# Design review: a nanobody against a Demequina pentapeptide repeat-containing protein

Target sequence: MVARATASHGPQGPKLREVELGHLTEADAYDIDEDTTLEGLRWADASFGDRALRGVAFVGCEFVNVALGDADLTAARFGESRLTRLNVPVLQTPDASWVGAEITASRIGAWEAYGANLRATRLTECKVTYANLRGATLTDVLLTGCTFDELDLMDVKGARVSFVDCTIGVLTAHRTQISDLDLRGASIGAVSGMDGLKGATMSDTQVALLAPQFADHLGIVVQ

Starting nanobody (both chains numbered sequentially): QVQLVESGGGLVQAGGSLRLSCAASGNISNILVVGWYRQTPGSQRELVATIWDFRSPDAGNTNYVDSVKGRFTISGDNAKNTVYLQMSSLKPEDTAVYYCNLYRRPPGGPKVYSYWGQGTQVTVSS

Backbone model:
């Protein structure tokens, strides 16, 4: 009997659309408070300071080279928004919502995104030392040209997450449950939590490169 | 615990140079980023420069606030566990207390810790 590949069993890709920003009003950081909804604004070369901005919502906004690293953005919403050239030691966004958002050309030390909700969201040309997405929900997420020293997906749930031209030093996937997880575009150095790879898509080359780790997980002695 | 000790501050005339050092000791595994901040009285600390995980093969990735680009250089020395800020073409507006800051994530958990030095005064005279 000859095994047949069928196209209907390939992973579905993320369902995304381009972030479309209309006319934006230039704004300064003094316009922002906790639980405030801000719409159609642009900040460039600005600092948000060490402000408590919990629950703030940004709708259709653009951030260009904005210093966010000192602000508390717990439970913030980034809807239909583009963030470019963030250079932040820690991005403090636990429990935040990212819906139709894009982060581009950014460098983040630690991305605190535990409990976050990412939907129809993309990261492009970003470098992140540690991404903490523990307990987050990821639906329709695309990562392109990104580098993660560590990507922590422990207890993450979701669907249709794809990587294109990415590098992941350590992928933590304990209890990760993502349907249509397409890892073929990621160079992965190590995996912690092999259970989270169940159902994920990898290339033949990826499987071969990780074979010693798969063997170790199964208790197979390799000489 | 991590300890950070800054040194190298002082009084210098405009146009001059100084080199600040931040020596890290203690449990310094898993460093995420080291930064230099500065603060004047009555103002918030502001980030000046960062060097991302200077102990890894990716060491040397750096970022600067626009006001110091081309004048300040951050670098690291893994052998000495020390981060430097080379400051040149100094201006009176660079006068501040300069602080070293280090973020790390200890093995075994997701918690990120922040550590600060006590600061070193830089004064640039007209």

All structures and changes in binding described here are a computational model's predictions, not measurements.

## 1. Trp52 to Phe

The first design mutates Trp52 to Phe in the binder's CDR2, where the indole rests against target Asn87, Val88, Pro89, Arg107, Ile108 and Gly109. It scores far above the starting nanobody and becomes the reference. Phe keeps these contacts except Asn87 and Pro89, and binder Tyr37 gains a hydrogen bond to target Asp70. The smaller ring may let the framework settle more favorably.

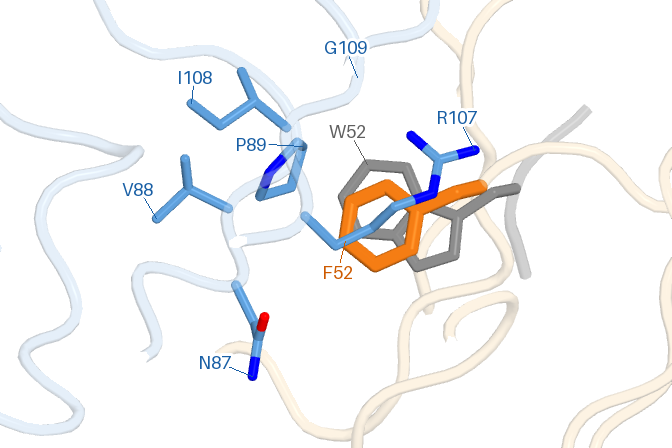
Trp52 to Phe beside target Val88, Pro89 and Arg107, with the old side chain gray, the new one orange and target residues blue. Dashes in these pictures mark polar contacts in a single prediction; the text counts only contacts that most of the models share.

## 2. Phe52 to Trp, Gly109 to Leu

Phe52 to Trp restores the indole beside target Val88 and Arg107, while Gly109 to Leu replaces a CDR3 residue that grazes target Arg134. The pair comes out far behind in the prediction. Leu finds no stable partner, and target Pro89 regains the indole but loses binder Leu47. Undoing the first mutation could explain the drop, leaving leucine's effect unknown.

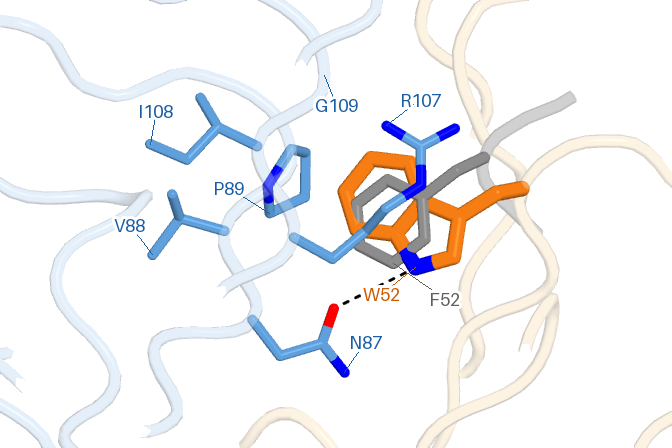
Phe52 to Trp, with target Val88, Pro89 and Arg107.

## 3. Thr50 to Ala

Thr50 to Ala trims a CDR2 side chain that only brushes target Pro89. This design scores below the reference. Ala brushes the same proline, but binder Phe52 trades target Ile108 for Pro89 and Thr129, and binder Tyr37 loses its bond to target Asp70. Threonine may matter indirectly, by positioning its neighbors.

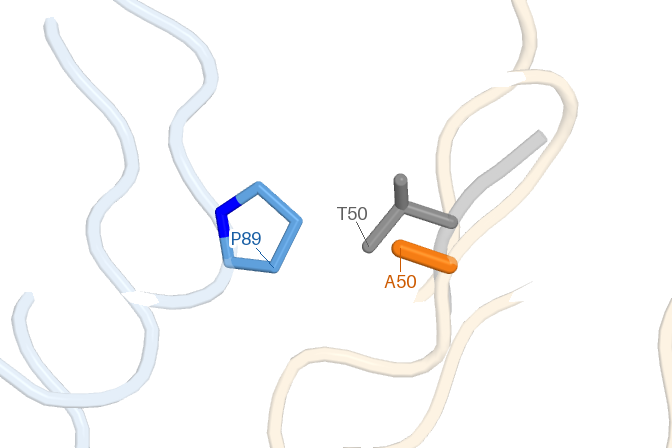
Thr50 to Ala beside target Pro89.

## 4. Thr50 to His, Phe52 to Pro

Thr50 to His alters that light contact with target Pro89, and Phe52 to Pro replaces the ring lying against target Val88 and Arg107 through Gly109. The prediction puts the design far behind. His meets Pro89 and hydrogen-bonds to target Asn87, but the new proline scarcely reaches Arg107. Lost aromatic packing is a likely cause, although neither mutation is isolated.

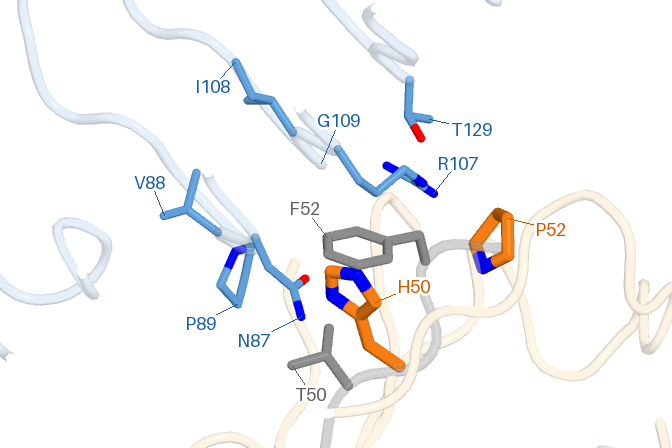
Thr50 to His and Phe52 to Pro, with target Asn87, Pro89 and Arg107.

## 5. Asp58 to Ser, Tyr103 to Pro

Asp58 to Ser changes a CDR2 residue in faint contact with target Lys127, and Tyr103 to Pro replaces a CDR3 ring seated on target Pro89 and Val90. The result scores far below the reference and cannot be placed reliably on the target. Proline may distort the base of CDR3, but there are no trustworthy contacts to confirm this.

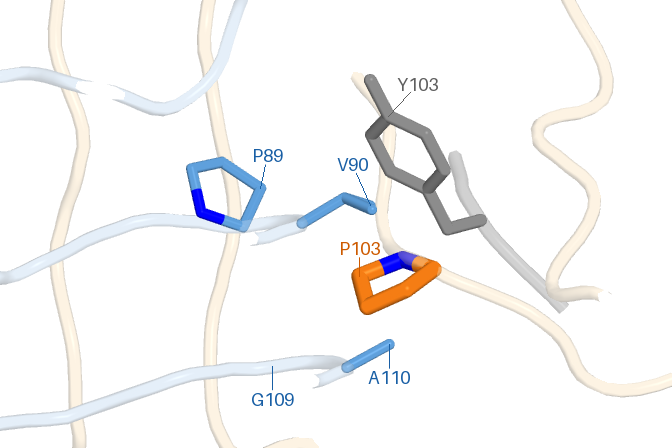
Tyr103 to Pro, with target Pro89 and Val90.

## 6. Pro110 to Val

In CDR3, Pro110 to Val changes a residue leaning on target Arg134. It comes out far behind in the prediction. Val touches the same arginine, so the contacts do not explain the loss; altered loop geometry is one possibility.

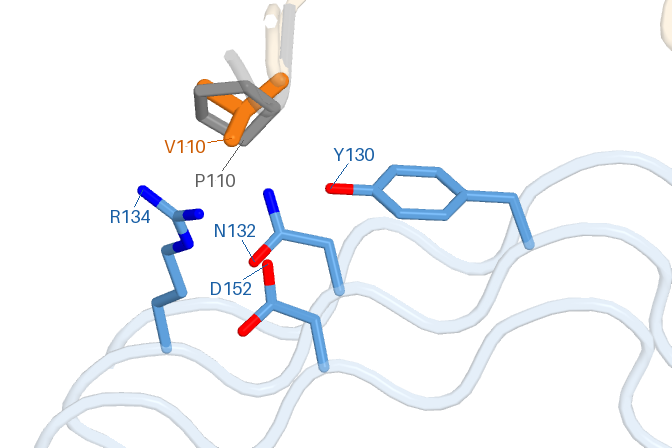
Pro110 to Val near target Asn132 and Arg134.

## 7. Asp53 to Gly, Ser56 to Arg

Asp53 to Gly removes a CDR2 carboxylate close to the like-charged target Asp149, while Ser56 to Arg changes a binder residue with no lasting contact. The design scores about level with the reference, which is retained. Gly skims target Arg107 and Thr129, and the new arginine stays unengaged. Added loop flexibility may offset any relief from repulsion.

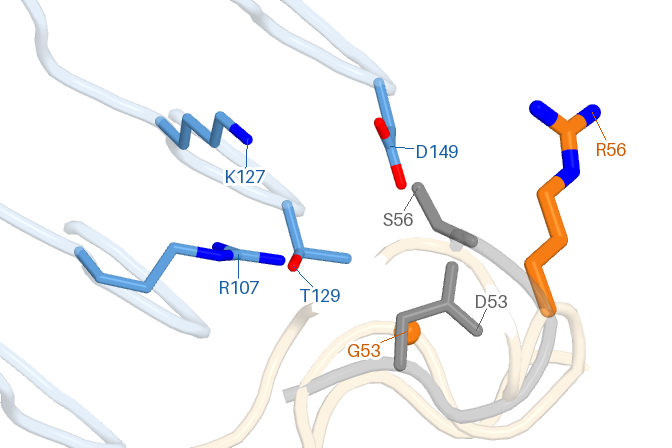
Asp53 to Gly and Ser56 to Arg, with target Arg107, Thr129 and Asp149.

## 8. Leu32 to His, Val112 to Thr

Leu32 to His replaces a CDR1 side chain lying on target Thr129 and Tyr130, and Val112 to Thr changes CDR3's contact with target Ala110. Together they score far below the reference. Thr hydrogen-bonds to target Glu112, but His makes only glancing contacts, and binder Asn63 loses its bond to target Asn87. One or both positions probably prefer nonpolar packing.

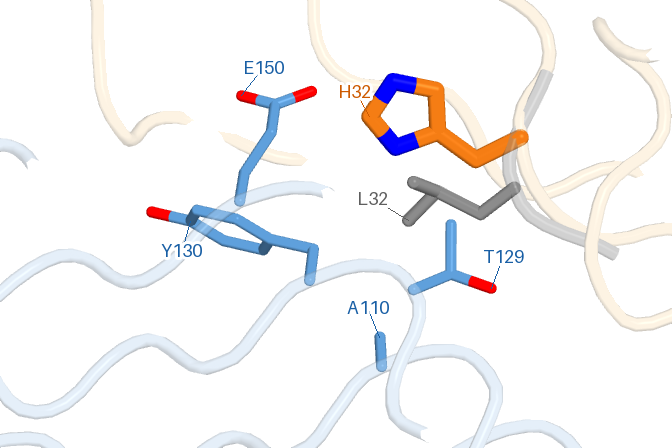
Leu32 to His, with target Thr129, Tyr130 and Glu150.

## 9. Thr50 to Met, Val112 to Ser

Thr50 to Met lengthens the binder residue grazing target Pro89, and Val112 to Ser shrinks the one against target Ala110. In the prediction, this design falls far behind. Met spreads across target Asn87, Val88 and Pro89, binder Asn63 loses its bond to Asn87, and Ser hardly reaches target Glu112 and Tyr130. Crowding by methionine or loss of valine's packing could be responsible.

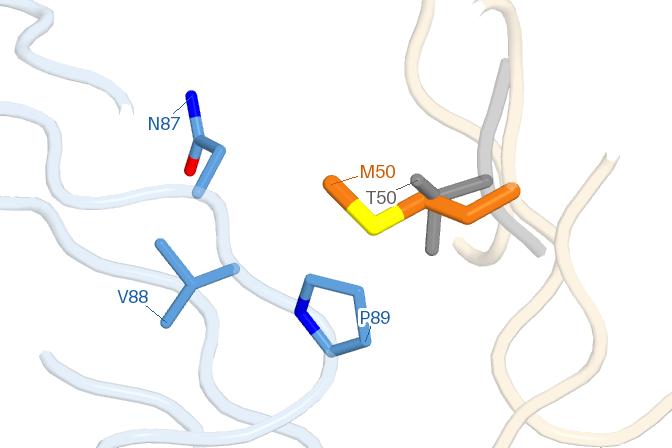
Thr50 to Met, with target Asn87, Val88 and Pro89.

## 10. Phe52 to Tyr, Arg105 to Lys

Phe52 to Tyr adds a hydroxyl to the ring against target Val88 and Arg107. Arg105 to Lys changes a CDR3 residue that lies on target Tyr130 and forms a salt bridge with target Glu150. The prediction is roughly a tie, and the reference stands. Lys preserves both interactions, while the new Tyr hydrogen-bonds to target Asn87 and the Val88 backbone. Binder Tyr37 loses its bond to target Asp70, so gains and losses may balance.

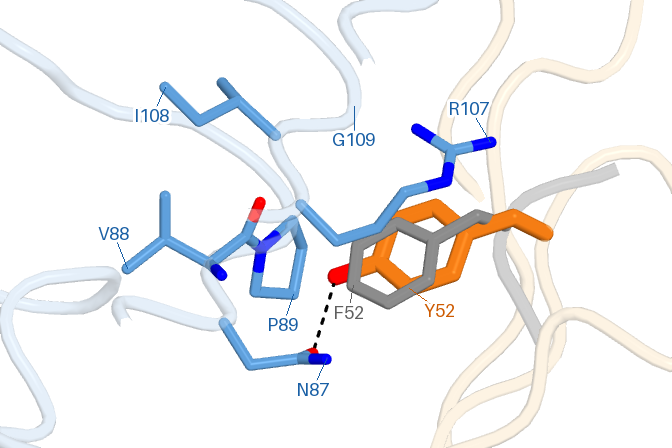
Phe52 to Tyr, with target Asn87, Val88 and Arg107.

## 11. Thr50 to Ala, Phe52 to Asn

Thr50 to Ala shortens the binder residue near target Pro89, and Phe52 to Asn puts an amide where the ring meets target Val88 and Arg107. The design scores far below the reference. No dependable binding pose emerges. The alanine is already unfavorable alone, and losing the ring probably adds to the cost.

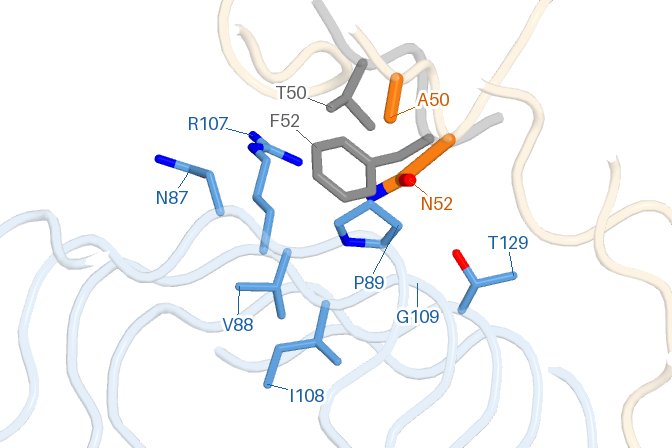
Thr50 to Ala and Phe52 to Asn, with target Val88, Pro89 and Arg107.

## 12. Asp53 to Ser, Gly108 to Glu

Asp53 to Ser neutralizes the binder charge beside target Asp149, and Gly108 to Glu changes a CDR3 position without a stable partner. This pair comes out ahead in the prediction and joins Phe52 in the new reference. Ser hydrogen-bonds to Asp149, and the backbone of binder Phe52 bonds to target Thr129, although its ring leaves target Ile108 and Gly109. Turning repulsion into a hydrogen bond is the likeliest explanation, though the unengaged Glu could contribute indirectly.

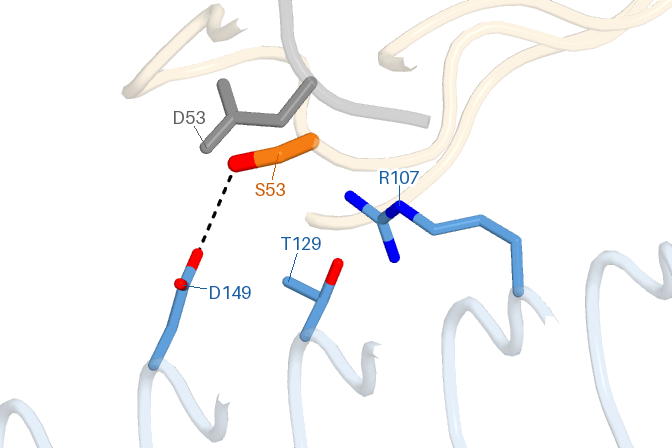
Asp53 to Ser, with target Thr129 and Asp149.

## 13. Pro110 to Gly, Lys111 to Arg

In CDR3, Pro110 to Gly removes the ring against target Arg134, and Lys111 to Arg replaces a residue with no persistent contact. The design scores above the reference, and both mutations are carried forward. The glycine backbone hydrogen-bonds to target Tyr130 and Asn132, and the new Arg lies against target Tyr114. The backbones of binder Glu108 and Val112 also bond to target Arg134 and Glu112, respectively. A more pliant loop may fit this polar surface better, though the two mutations' shares cannot be separated.

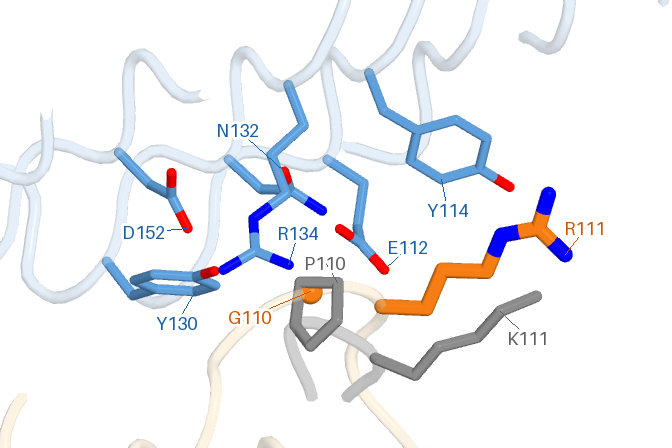
Pro110 to Gly and Lys111 to Arg, with target Tyr114, Tyr130, Asn132 and Arg134.

## 14. Arg105 to Gln, Arg111 to Ala

Arg105 to Gln neutralizes the binder's salt-bridge partner for target Glu150, and Arg111 to Ala truncates the side chain on target Tyr114. The prediction places the pair far behind. Gln still touches target Tyr130 but offers Glu150 only a hydrogen bond, and Ala no longer reaches Tyr114. Losing two positive charges near acidic target residues may compound the lost packing.

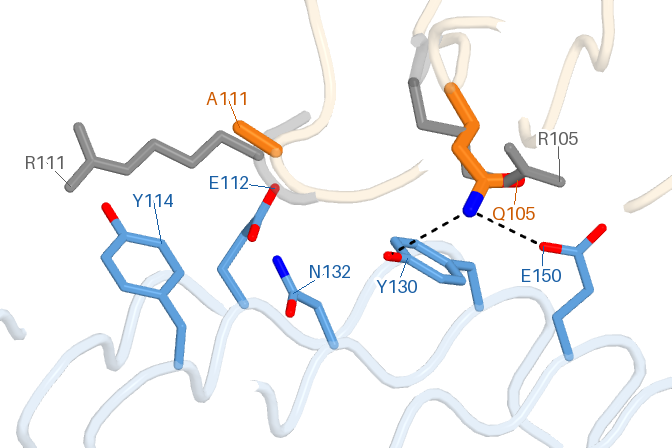
Arg105 to Gln and Arg111 to Ala, with target Tyr114, Tyr130 and Glu150.

## 15. Phe52 to Ser, Tyr103 to Trp

Phe52 to Ser removes the binder ring now covering target Asn87 through Pro89 and Arg107, while Tyr103 to Trp enlarges the one on target Val90. This design scores far below the reference. Trp keeps the Val90 contact, but Ser holds only a hydrogen bond to target Thr129. The vacated patch is the more evident suspect, though tryptophan may also carry a cost.

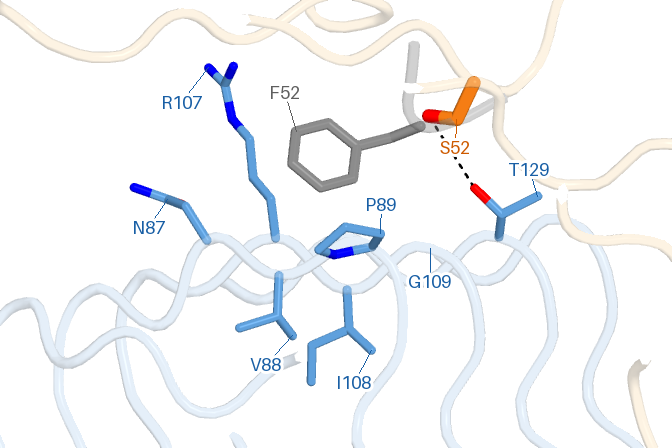
Phe52 to Ser, with target Val88, Arg107 and Thr129.

## 16. Tyr103 to Glu, Gly110 to Trp

Tyr103 to Glu changes the binder's contact with target Val90, and Gly110 to Trp adds bulk where its backbone bonds to target Tyr130 and Asn132. The combination comes out far behind in the prediction, with no reliable arrangement of the complex. A charge beside nonpolar valine, or an indole crowding the loop, could account for this.

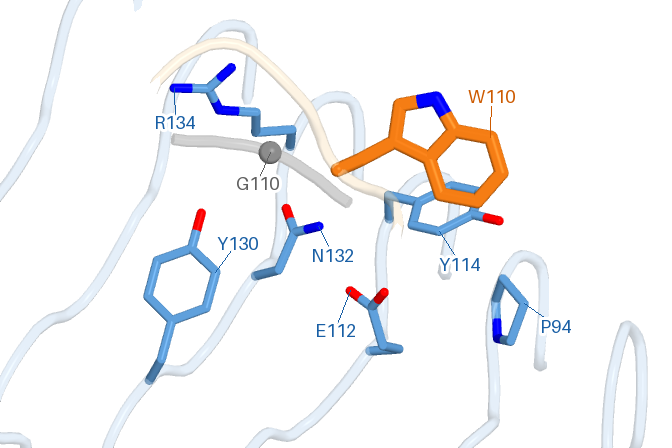
Gly110 to Trp laid onto the reference's pose, with target Tyr114, Tyr130 and Asn132.

## 17. Phe52 to Thr

Phe52 to Thr alone replaces the binder ring spanning target Asn87, Val88, Pro89 and Arg107. It scores far below the reference. Thr merely grazes target Thr129, and binder Tyr37, Ser53 and Asn61 lose their hydrogen bonds to target Asp70, Asp149 and Arg107, respectively. The ring appears both to supply packing and to hold surrounding contacts in register.

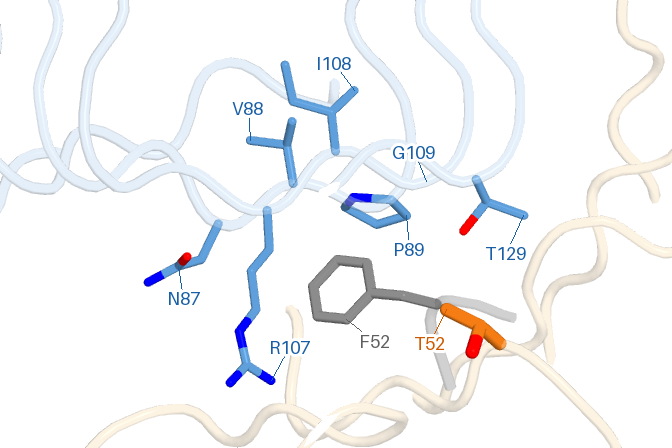
Phe52 to Thr, with target Val88, Pro89, Arg107 and Thr129.

## What the target favors

Design 13 is the best overall and scores far above the start, with a confidently predicted interface. It carries Trp52 to Phe, Asp53 to Ser, Gly108 to Glu, Pro110 to Gly and Lys111 to Arg.

Final sequence: QVQLVESGGGLVQAGGSLRLSCAASGNISNILVVGWYRQTPGSQRELVATIFSFRSPDAGNTNYVDSVKGRFTISGDNAKNTVYLQMSSLKPEDTAVYYCNLYRRPPEGGRVYSYWGQGTQVTVSS

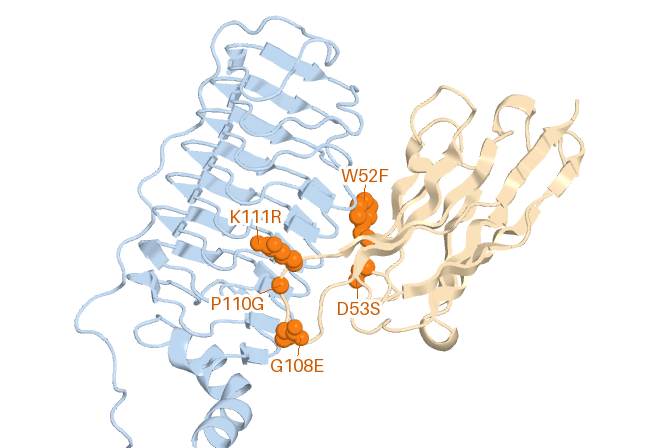
The final complex, with the target pale blue, the binder pale orange and side chains that differ from the start as orange spheres.

The predictions favor a single aromatic ring at binder position 52, over target Asn87 through Pro89 and Arg107. Phe has the clearest support, and Tyr is comparable when paired with Lys105. Nearby, they favor Thr at 50 and a small neutral hydrogen-bond donor at 53, facing target Asp149.

In CDR3, they favor a positive charge at 105 for target Glu150, and Gly110 with Arg111, a pairing that brings backbone bonds to target Tyr130 and Asn132 and packing against target Tyr114. Binder Leu32, Tyr103 and Val112 appear worth keeping for their hydrophobic contacts, although that evidence comes only from paired mutations.

Predicted binding suffers with Trp or a small residue at binder position 52, with Val at 110, and with both CDR3 arginines at 105 and 111 neutralized. An added hydrogen bond generally does not rescue a design that gives up hydrophobic packing.